# Mutations in a minibinder against a bS18 N-acetyltransferase

## The starting design

The starting design was a helical minibinder of 78 residues, modelled against the [ribosomal protein bS18]-alanine N-acetyltransferase of Acidobacteriota. All structures and outcomes here reflect a computational view of the interface, and none was measured in a laboratory.

Target sequence: MSKPHRIRPIEPAHIAALIELGRETNLSPWAAHDYLSELKDKNSIMLRLETDENRTIGFIVGRLITCADAVAVDAEIYNIAVSPEHQQEGNGQMLFDEFLRHCRERDVRRIWLEVRVSNEQAIAFYVRNSFAVQQLRKDLYRAPAEDGFLMSRTL

Starting binder sequence: SKKVDRARRLLWAIGVKLKDEGAEVEEINSLLLNIMETIKKMNKEEKEEGQKIVEKVEKEFGLEDNAVLQLIMIILKR

Backbone model:
Amino acid sequence: MSKPHRIRPIEPAHIAALIELGRETNLSPWAAHDYLSELKDKNSIMLRLETDENRTIGFIVGRLITCADAVAVDAEIYNIAVSPEHQQEGNGQMLFDEFLRHCRERDVRRIWLEVRVSNEQAIAFYVRNSFAVQQLRKDLYRAPAEDGFLMSRTL
Amino acid sequence: SKKVDRARRLLWAIGVKLKDEGAEVEEINSLLLNIMETIKKMNKEEKEEGQKIVEKVEKEFGLEDNAVLQLIMIILKR
Repeated sequence: MSKPHRIRPIEPAHIAALIELGRETNLSPWAAHDYLSELKDKNSIMLRLETDENRTIGFIVGRLITCADAVAVDAEIYNIAVSPEHQQEGNGQMLFDEFLRHCRERDVRRIWLEVRVSNEQAIAFYVRNSFAVQQLRKDLYRAPAEDGFLMSRTL
Repeated sequence: SKKVDRARRLLWAIGVKLKDEGAEVEEINSLLLNIMETIKKMNKEEKEEGQKIVEKVEKEFGLEDNAVLQLIMIILKR
């Protein structure tokens, strides 16, 4: 690698890469129409991580939650993935730090997420990033069926 | 075992912090990360001892429904 990886907005042309990345990392599947619908939402935060050769190697998708008057109150993280060959290199942290910057710009007070109970690596990542374990949620996931933890952090 | 003794100290400490209304998330999370790291090194017998320690902490502090202790128990049962 001759240069550091870069964070860019996700655009419709990148959706095929996101689907492939989700498959490689065993995310709960989003179809192309899910990503396209999210891209049209003005409250979405959709960021990709790319190499200096413009290859997408990770992404984060989340959303601002607004109250009356369109003021942001909270945010959610829906998906975060880094290709297996680029994990353990701080790439997830880069994506999260940029997501956090967007949240801070909008005065977000709290970020929420859900995570499979079996995903110890992600849980540890979120714990290191100041997320508190809030609640065990029974049968939160499908394929396979699995409990999840609701986690949140303040800003 | 040395790992079980360390886990006992950490689990008791996290029980105290979980009952402390003024405890910071960072204090709880620091203990939790150390507990998770300690459990990684445990064998099956040590993990079974850990489960008993968690149960004792739950009873001592009235934390039977606490999500942090539920997470720790799930990890110990793997």

The binder sat on the target through helices 2 and 4. From helix 2, L32, L33 and M36 covered a target helix bearing A124, V127 and R128, while V25 met target A132 and N29 hydrogen-bonded to the target backbone. From helix 4, A67 and Q70 lay on a target strand, and L71, I74 and I75 reached target V117, E120, I123 and F149. The binder's last residue, R78, formed a salt bridge with target E120.

Each trial mutated the best binder so far, called the parent.

## Trial 1: Q to H at position 70

After mutation of Q to H at position 70, the binder showed a large loss in predicted affinity. Both side chains rested on target L136 from helix 4, so the contacts did not explain the loss. The starting design remained the parent.

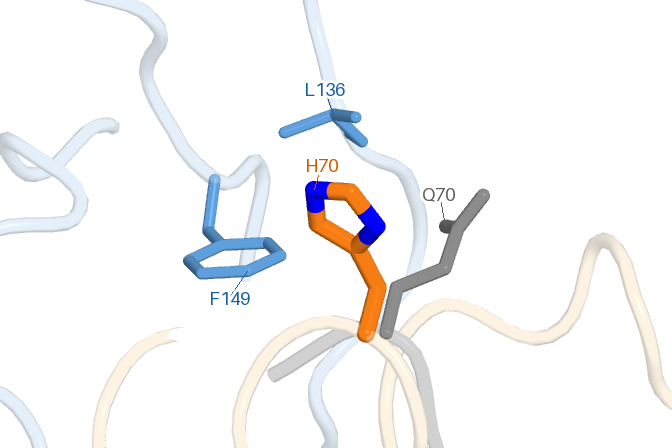
Q to H at position 70 near target L136 and F149, with the old side chain gray, the new one orange and target residues blue. The close-ups each come from a single predicted structure, whose polar contacts are dashed; a bond that most other predictions lack is treated as absent in the text.

## Trial 2: L to M at position 33

With L changed to M at position 33, the modelled interaction suffered. L33, in helix 2, had spanned target A124, V127 and R128. Methionine no longer touched A124, and binder I75 lost contact with target E120. Branched leucine may fit this helical surface better, and it was retained.

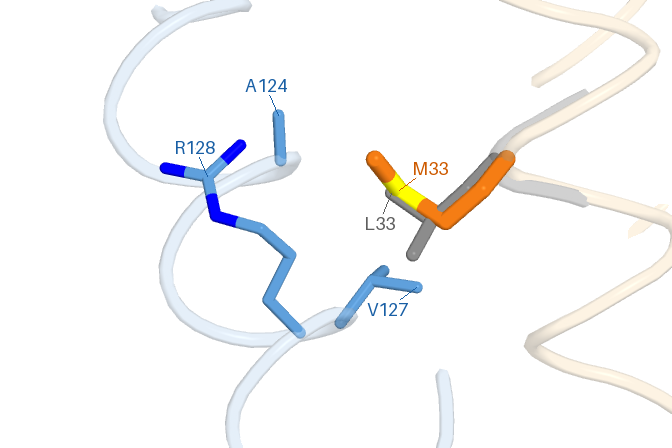
L to M at position 33, with target A124, V127 and R128.

## Trial 3: E to D at position 55 and K to E at position 56

In the model, E to D at position 55 with K to E at position 56 appeared to leave the binder better at binding the target. Neither helix 3 position held a steady target contact before or after. The pair made the binder more negative, but no direct contact accounted for the gain. This variant became the parent.

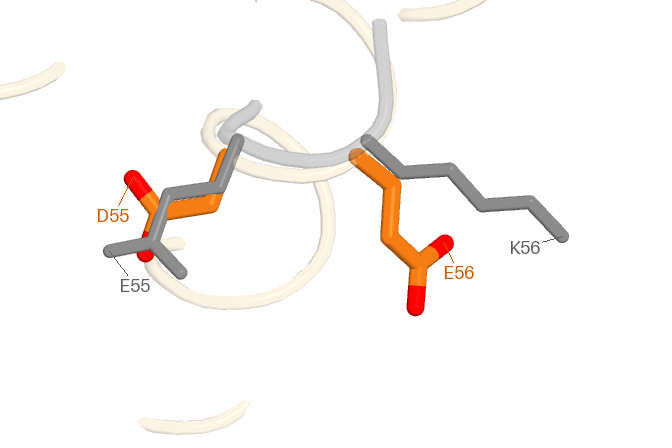
E to D at position 55 and K to E at position 56, with no target residue near enough to draw.

## Trial 4: A to V at position 67

In the variant with A to V at position 67, the predicted interaction was weakened. A67 had sat against target V133 and Q135, and valine also reached Q134, L136 and F149. However, binder V25, Q70 and L71 lost their respective contacts with target A132, L136 and I123. The extra bulk probably disturbed the binder's seating, and alanine stayed.

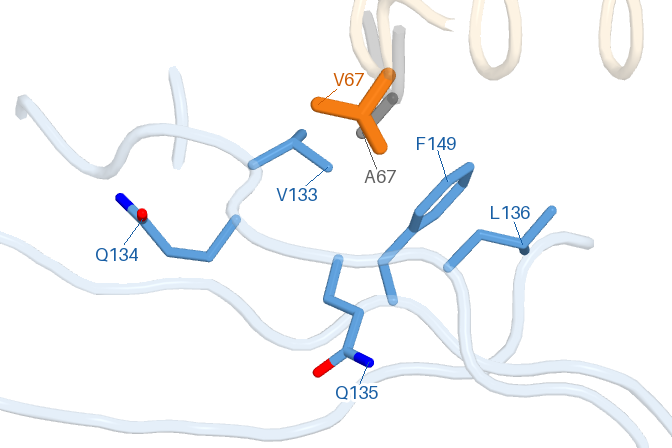
A to V at position 67, with target V133 through L136 and F149.

## Trial 5: L to A at position 32 and L to M at position 33

The variant with L to A at position 32 and L to M at position 33 was set against the parent, and its computed binding was far inferior. Both leucines had covered target V127, with L33 also touching A124 and R128. The variant could not be placed reliably and was dropped. M33 had already been unfavorable alone, and removing nonpolar surface next to it may have compounded the loss.

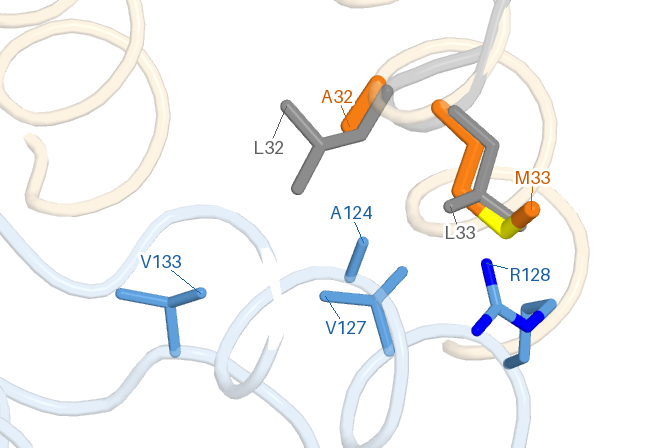
L to A at position 32 and L to M at position 33, laid onto the parent's pose beside target A124, V127, R128 and V133.

## Trial 6: E to M at position 26 and L to Y at position 32

After E to M at position 26 and L to Y at position 32, predicted affinity fell sharply. In the parent, E26 hydrogen-bonded to target S130 and L32 lay against target V127. The variant had no dependable binding arrangement and was discarded. Methionine is a poor hydrogen-bond partner and tyrosine may have been too large, but their effects could not be separated.

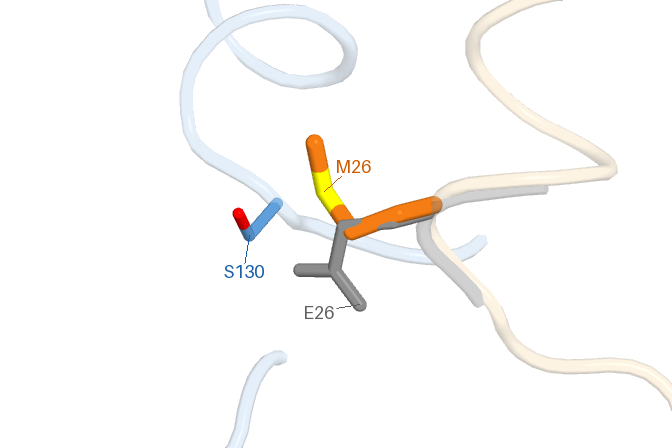
E to M at position 26, with target S130.

## Trial 7: V to I at position 68 and R to I at position 78

With V to I at position 68 and R to I at position 78, the modelled interaction suffered greatly. Position 68 only grazed target V133 in either form. R78 had hydrogen-bonded to the target's V117 backbone, touched S118 and paired with E120, whereas isoleucine merely rested against E120. Binder A67 also lost target V133. The missing polar contacts were a plausible cause, though not an isolated one, and the parent was kept.

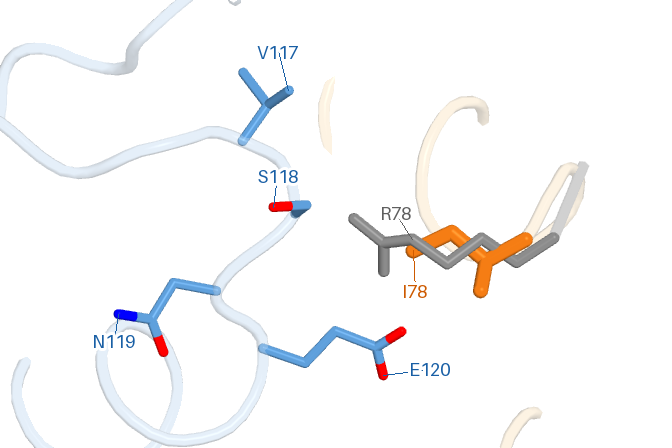
R to I at position 78, with target V117, S118, N119 and E120.

## Trial 8: D to E at position 5

In the model, D to E at position 5 appeared to make the binder better at binding the target. The mutation lengthened a helix 1 side chain while keeping its charge, and neither form contacted the target consistently. Glutamate generally suits helices better than aspartate, so the benefit may have come through the binder's own fold. It was carried forward.

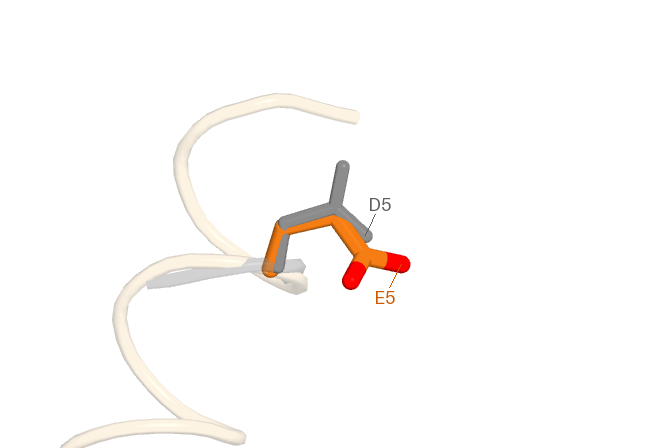
D to E at position 5, with no target residue within drawing distance.

## Trial 9: Q to L at position 70

In the variant with Q to L at position 70, the computed interaction was weakened. Leucine lay against target L136, as glutamine and histidine had, so the contacts again offered no explanation. A flexible polar side chain may suit this site despite its nonpolar neighbor. Q70 was retained.

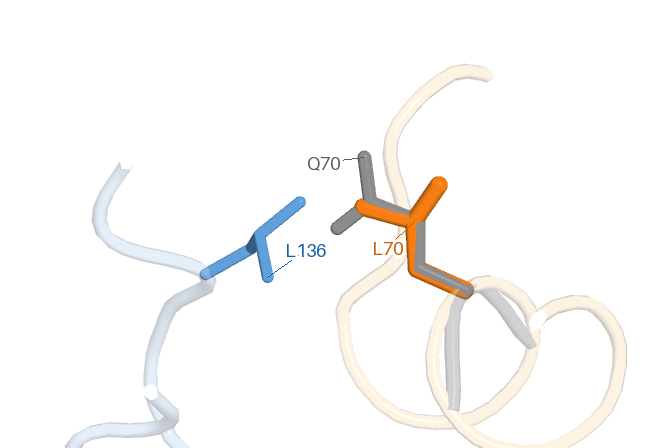
Q to L at position 70, with target L136.

## Trial 10: I to H at position 75

Compared with the parent, the variant with I to H at position 75 was far inferior in predicted binding. Histidine kept the contact with target E120, but binder L71, a helical turn away, moved from target I123 to V133. The ring may have shifted helix 4 on the target, and the mutation was not kept.

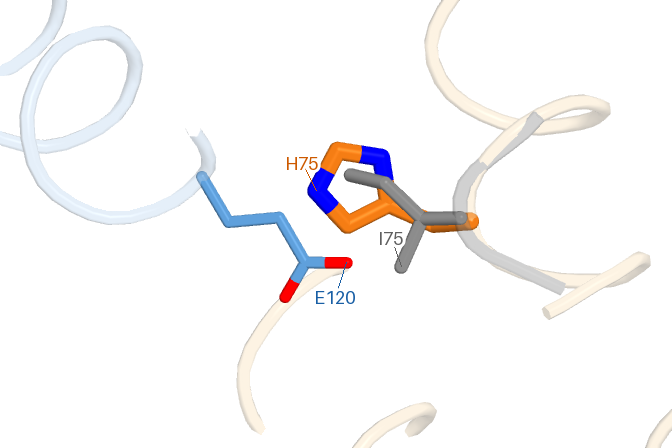
I to H at position 75, with target E120.

## Trial 11: A to I at position 67 and V to Y at position 68

After A to I at position 67 and V to Y at position 68, the binder showed a large drop in predicted affinity. I67 added contacts with target L136 and F149, while Y68 pressed against target V133 and hydrogen-bonded to its backbone. Meanwhile, binder Q70 lost target L136, and L71 exchanged target I123 for V133. The resemblance to trial 4 suggested crowding at position 67, although tyrosine may have contributed. The parent stood.

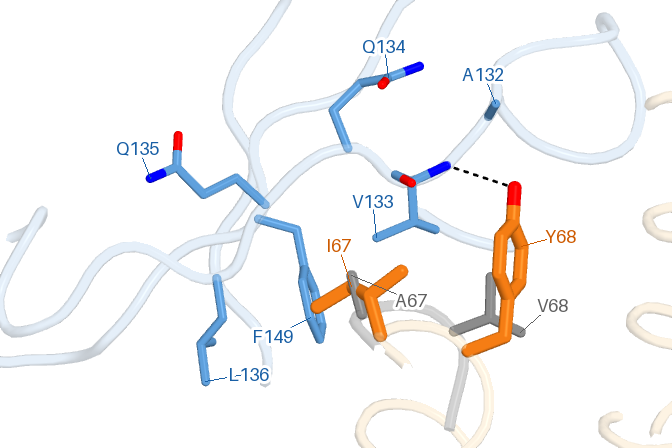
A to I at position 67 and V to Y at position 68, with target A132 through L136 and F149.

## Trial 12: V to T at position 25 and M to E at position 36

With V to T at position 25 and M to E at position 36, the modelled interaction suffered severely. These helix 2 residues had covered target A132 and A124, respectively. The variant yielded no trustworthy placement and was set aside. Alanine side chains offer polar groups no partner, so either mutation could have been responsible.

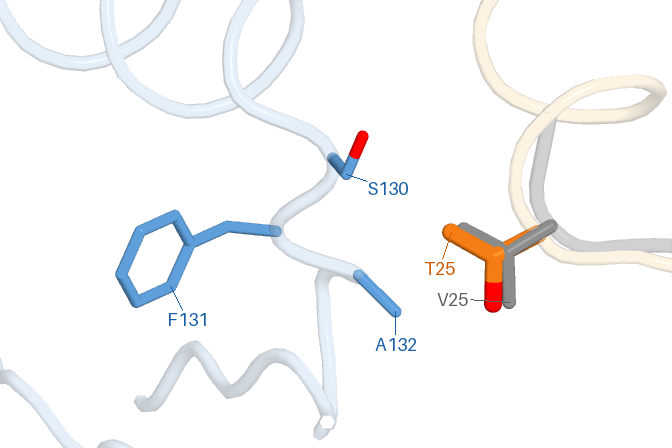
V to T at position 25, with target S130, F131 and A132.

## Trial 13: R to K at position 6 and W to Y at position 12

In the model, R to K at position 6 with W to Y at position 12 appeared to improve binding. The mutations preserved a positive charge and an aromatic side chain in helix 1. Neither position had a lasting target contact in either design, which left the gain unexplained. Both mutations passed into the new parent.

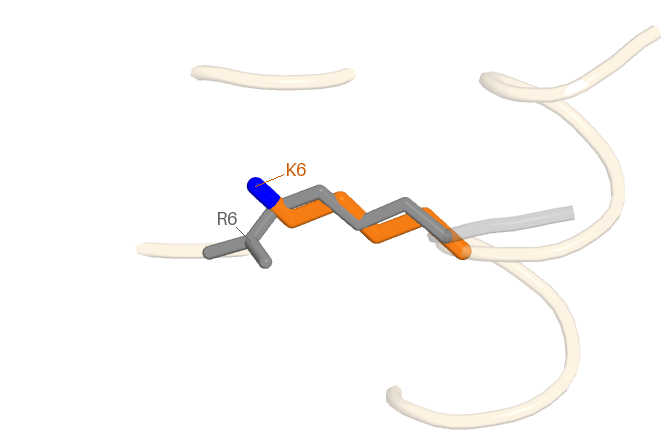
R to K at position 6, with no target residue close enough to show.

## Trial 14: M to V at position 36 and I to V at position 74

In the variant with M to V at position 36 and I to V at position 74, the predicted interaction was weakened. V36 lost target A124 and only brushed E120, while V74 kept target V117 but lost F149. Binder I75 also came away from target E120. The shorter side chains apparently lacked reach, and neither was adopted.

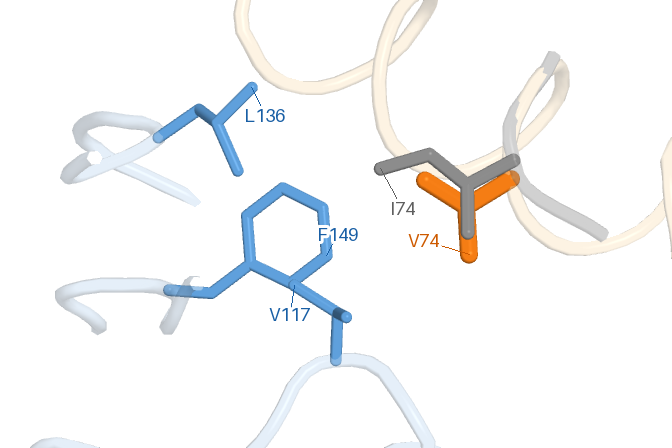
I to V at position 74, with target V117, L136 and F149.

## Trial 15: L to N at position 33 and I to T at position 74

Set against the parent, the variant with L to N at position 33 and I to T at position 74 had far inferior computed binding. N33 only skimmed target A124, V127 and R128, and T74 held target V117 but not F149. Binder L71 gained target V133, but A67 lost target Q135 and I75 lost target E120. Nonpolar packing probably weakened on both helices, and the variant was dropped.

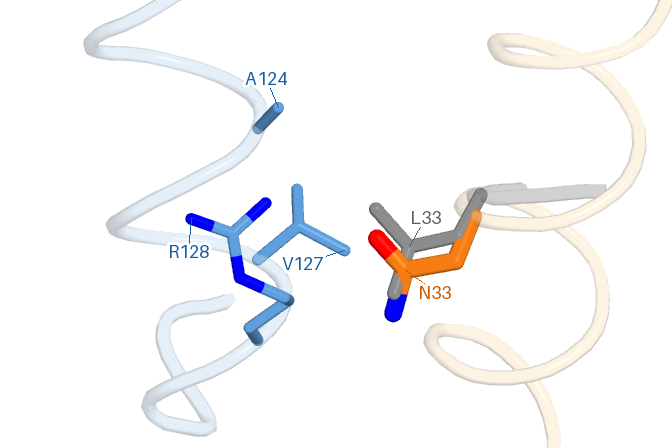
L to N at position 33, with target A124, V127 and R128.

## Trial 16: E to Q at position 26 and N to P at position 29

After E to Q at position 26 and N to P at position 29, predicted affinity declined. Q26 lost the hydrogen bond to target S130. P29 still touched target V127 but could not replace asparagine's hydrogen bonds to the V127 and F131 backbone, and it may have strained helix 2. Binder V25 also left target A132. Binder E24 gained a salt bridge to target R110 and a hydrogen bond to Q134, apparently too little to compensate. The parent was retained.

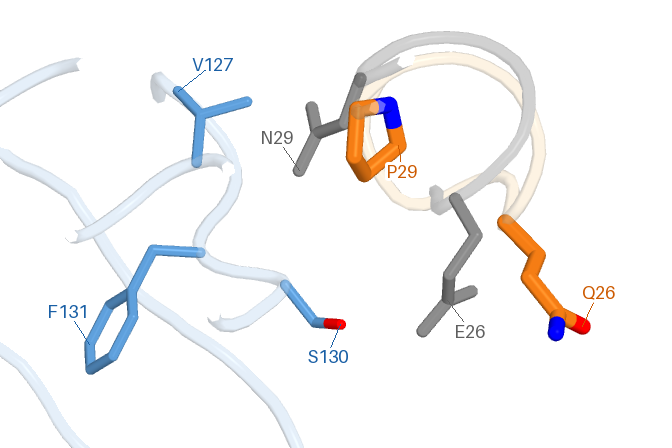
E to Q at position 26 and N to P at position 29, with target V127, S130 and F131.

## Trial 17: I to N at position 75 and R to H at position 78

With I to N at position 75 and R to H at position 78, the modelled interaction suffered. N75 scarcely reached target E120, and H78 kept none of arginine's contacts with target V117, S118 and E120. Binder L71 gained target V133. The binder's C-terminal end probably loosened, though the contacts did not explain why this cost less than H75 alone. Neither mutation was kept.

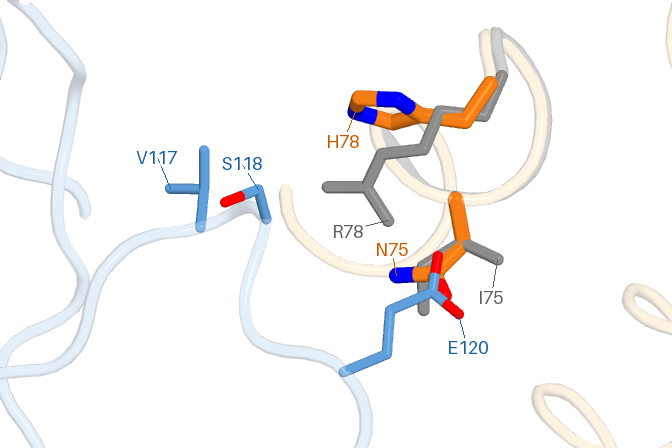
I to N at position 75 and R to H at position 78, with target V117, S118 and E120.

## Trial 18: V to M at position 68 and R to L at position 78

In the model, V to M at position 68 with R to L at position 78 appeared to leave the binder much worse at binding. M68 gave up a marginal contact with target V133. L78 lay against target E120 without arginine's salt bridge or backbone hydrogen bond. Binder V25 lost target A132, and L71 traded target I123 for V133. As in trial 7, a nonpolar position 78 was the likelier cause, and the parent stayed.

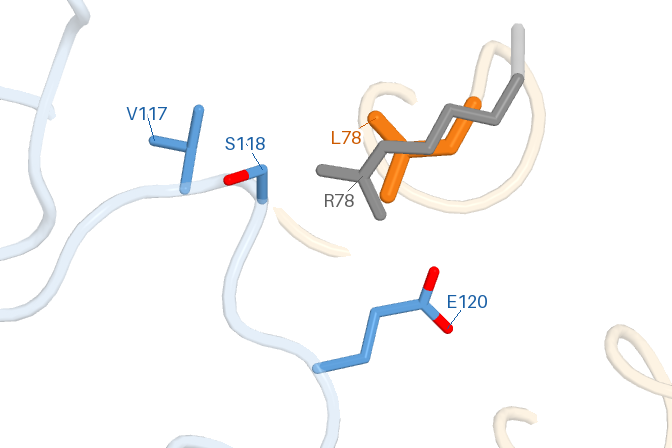
R to L at position 78, with target V117, S118 and E120.

## Trial 19: L to F at position 71 and R to W at position 78

In the variant with L to F at position 71 and R to W at position 78, the predicted interaction was greatly weakened. F71 kept leucine's contacts with target I123 and F149. W78 covered target V117, S118 and E120 but made neither the hydrogen bond nor the salt bridge. Packing seemed a poor substitute for those bonds, although the bulkier F71 may also have mattered. The variant was not adopted.

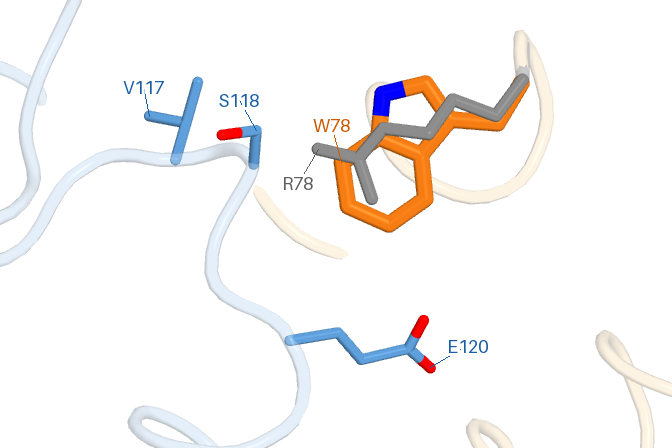
R to W at position 78, with target V117, S118 and E120.

## The final design

The best design overall came from trial 13: SKKVEKARRLLYAIGVKLKDEGAEVEEINSLLLNIMETIKKMNKEEKEEGQKIVDEVEKEFGLEDNAVLQLIMIILKR

It carried D to E at position 5, R to K at position 6, W to Y at position 12, E to D at position 55 and K to E at position 56. Its predicted binding was far better than the starting design's, and its interface was modelled with confidence. None of the mutated residues steadily touched the target. The original contacts largely persisted, joined by a hydrogen bond from binder E26 to target S130.

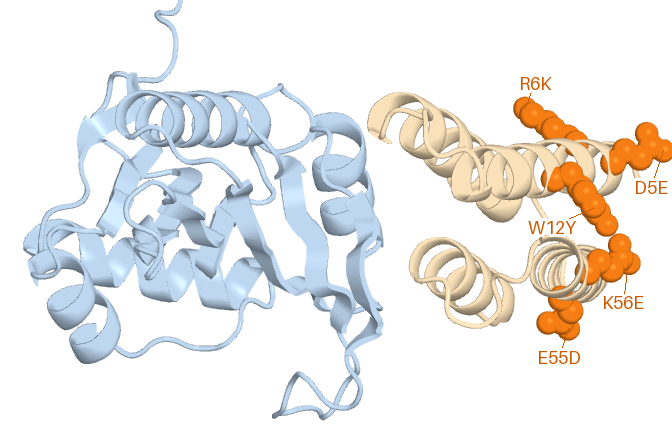
The final complex, with the target pale blue, the binder pale orange and side chains that differ from the start as orange spheres.

## What the predictions favor for this target

On binder helix 2, the predictions favored nonpolar V25, L32, L33 and M36 over target A132, V127 and A124, with E26 and N29 supplying hydrogen bonds. On helix 4, they favored a small alanine at position 67, glutamine at position 70, and aliphatic L71, I74 and I75 against target I123, F149, V117 and E120. At position 78 they favored arginine, which could both pair with target E120 and bond to the V117 backbone. Single mutations supported the preferences at positions 33, 67, 70 and 75, while the others rested on paired mutations and were less certain.

The predictions argued against extra bulk at position 67 even when it added contacts, shorter or polar residues at the nonpolar sites, proline within helix 2, and replacement of R78. The predicted gains came from keeping this binding face intact and varying helices 1 and 3.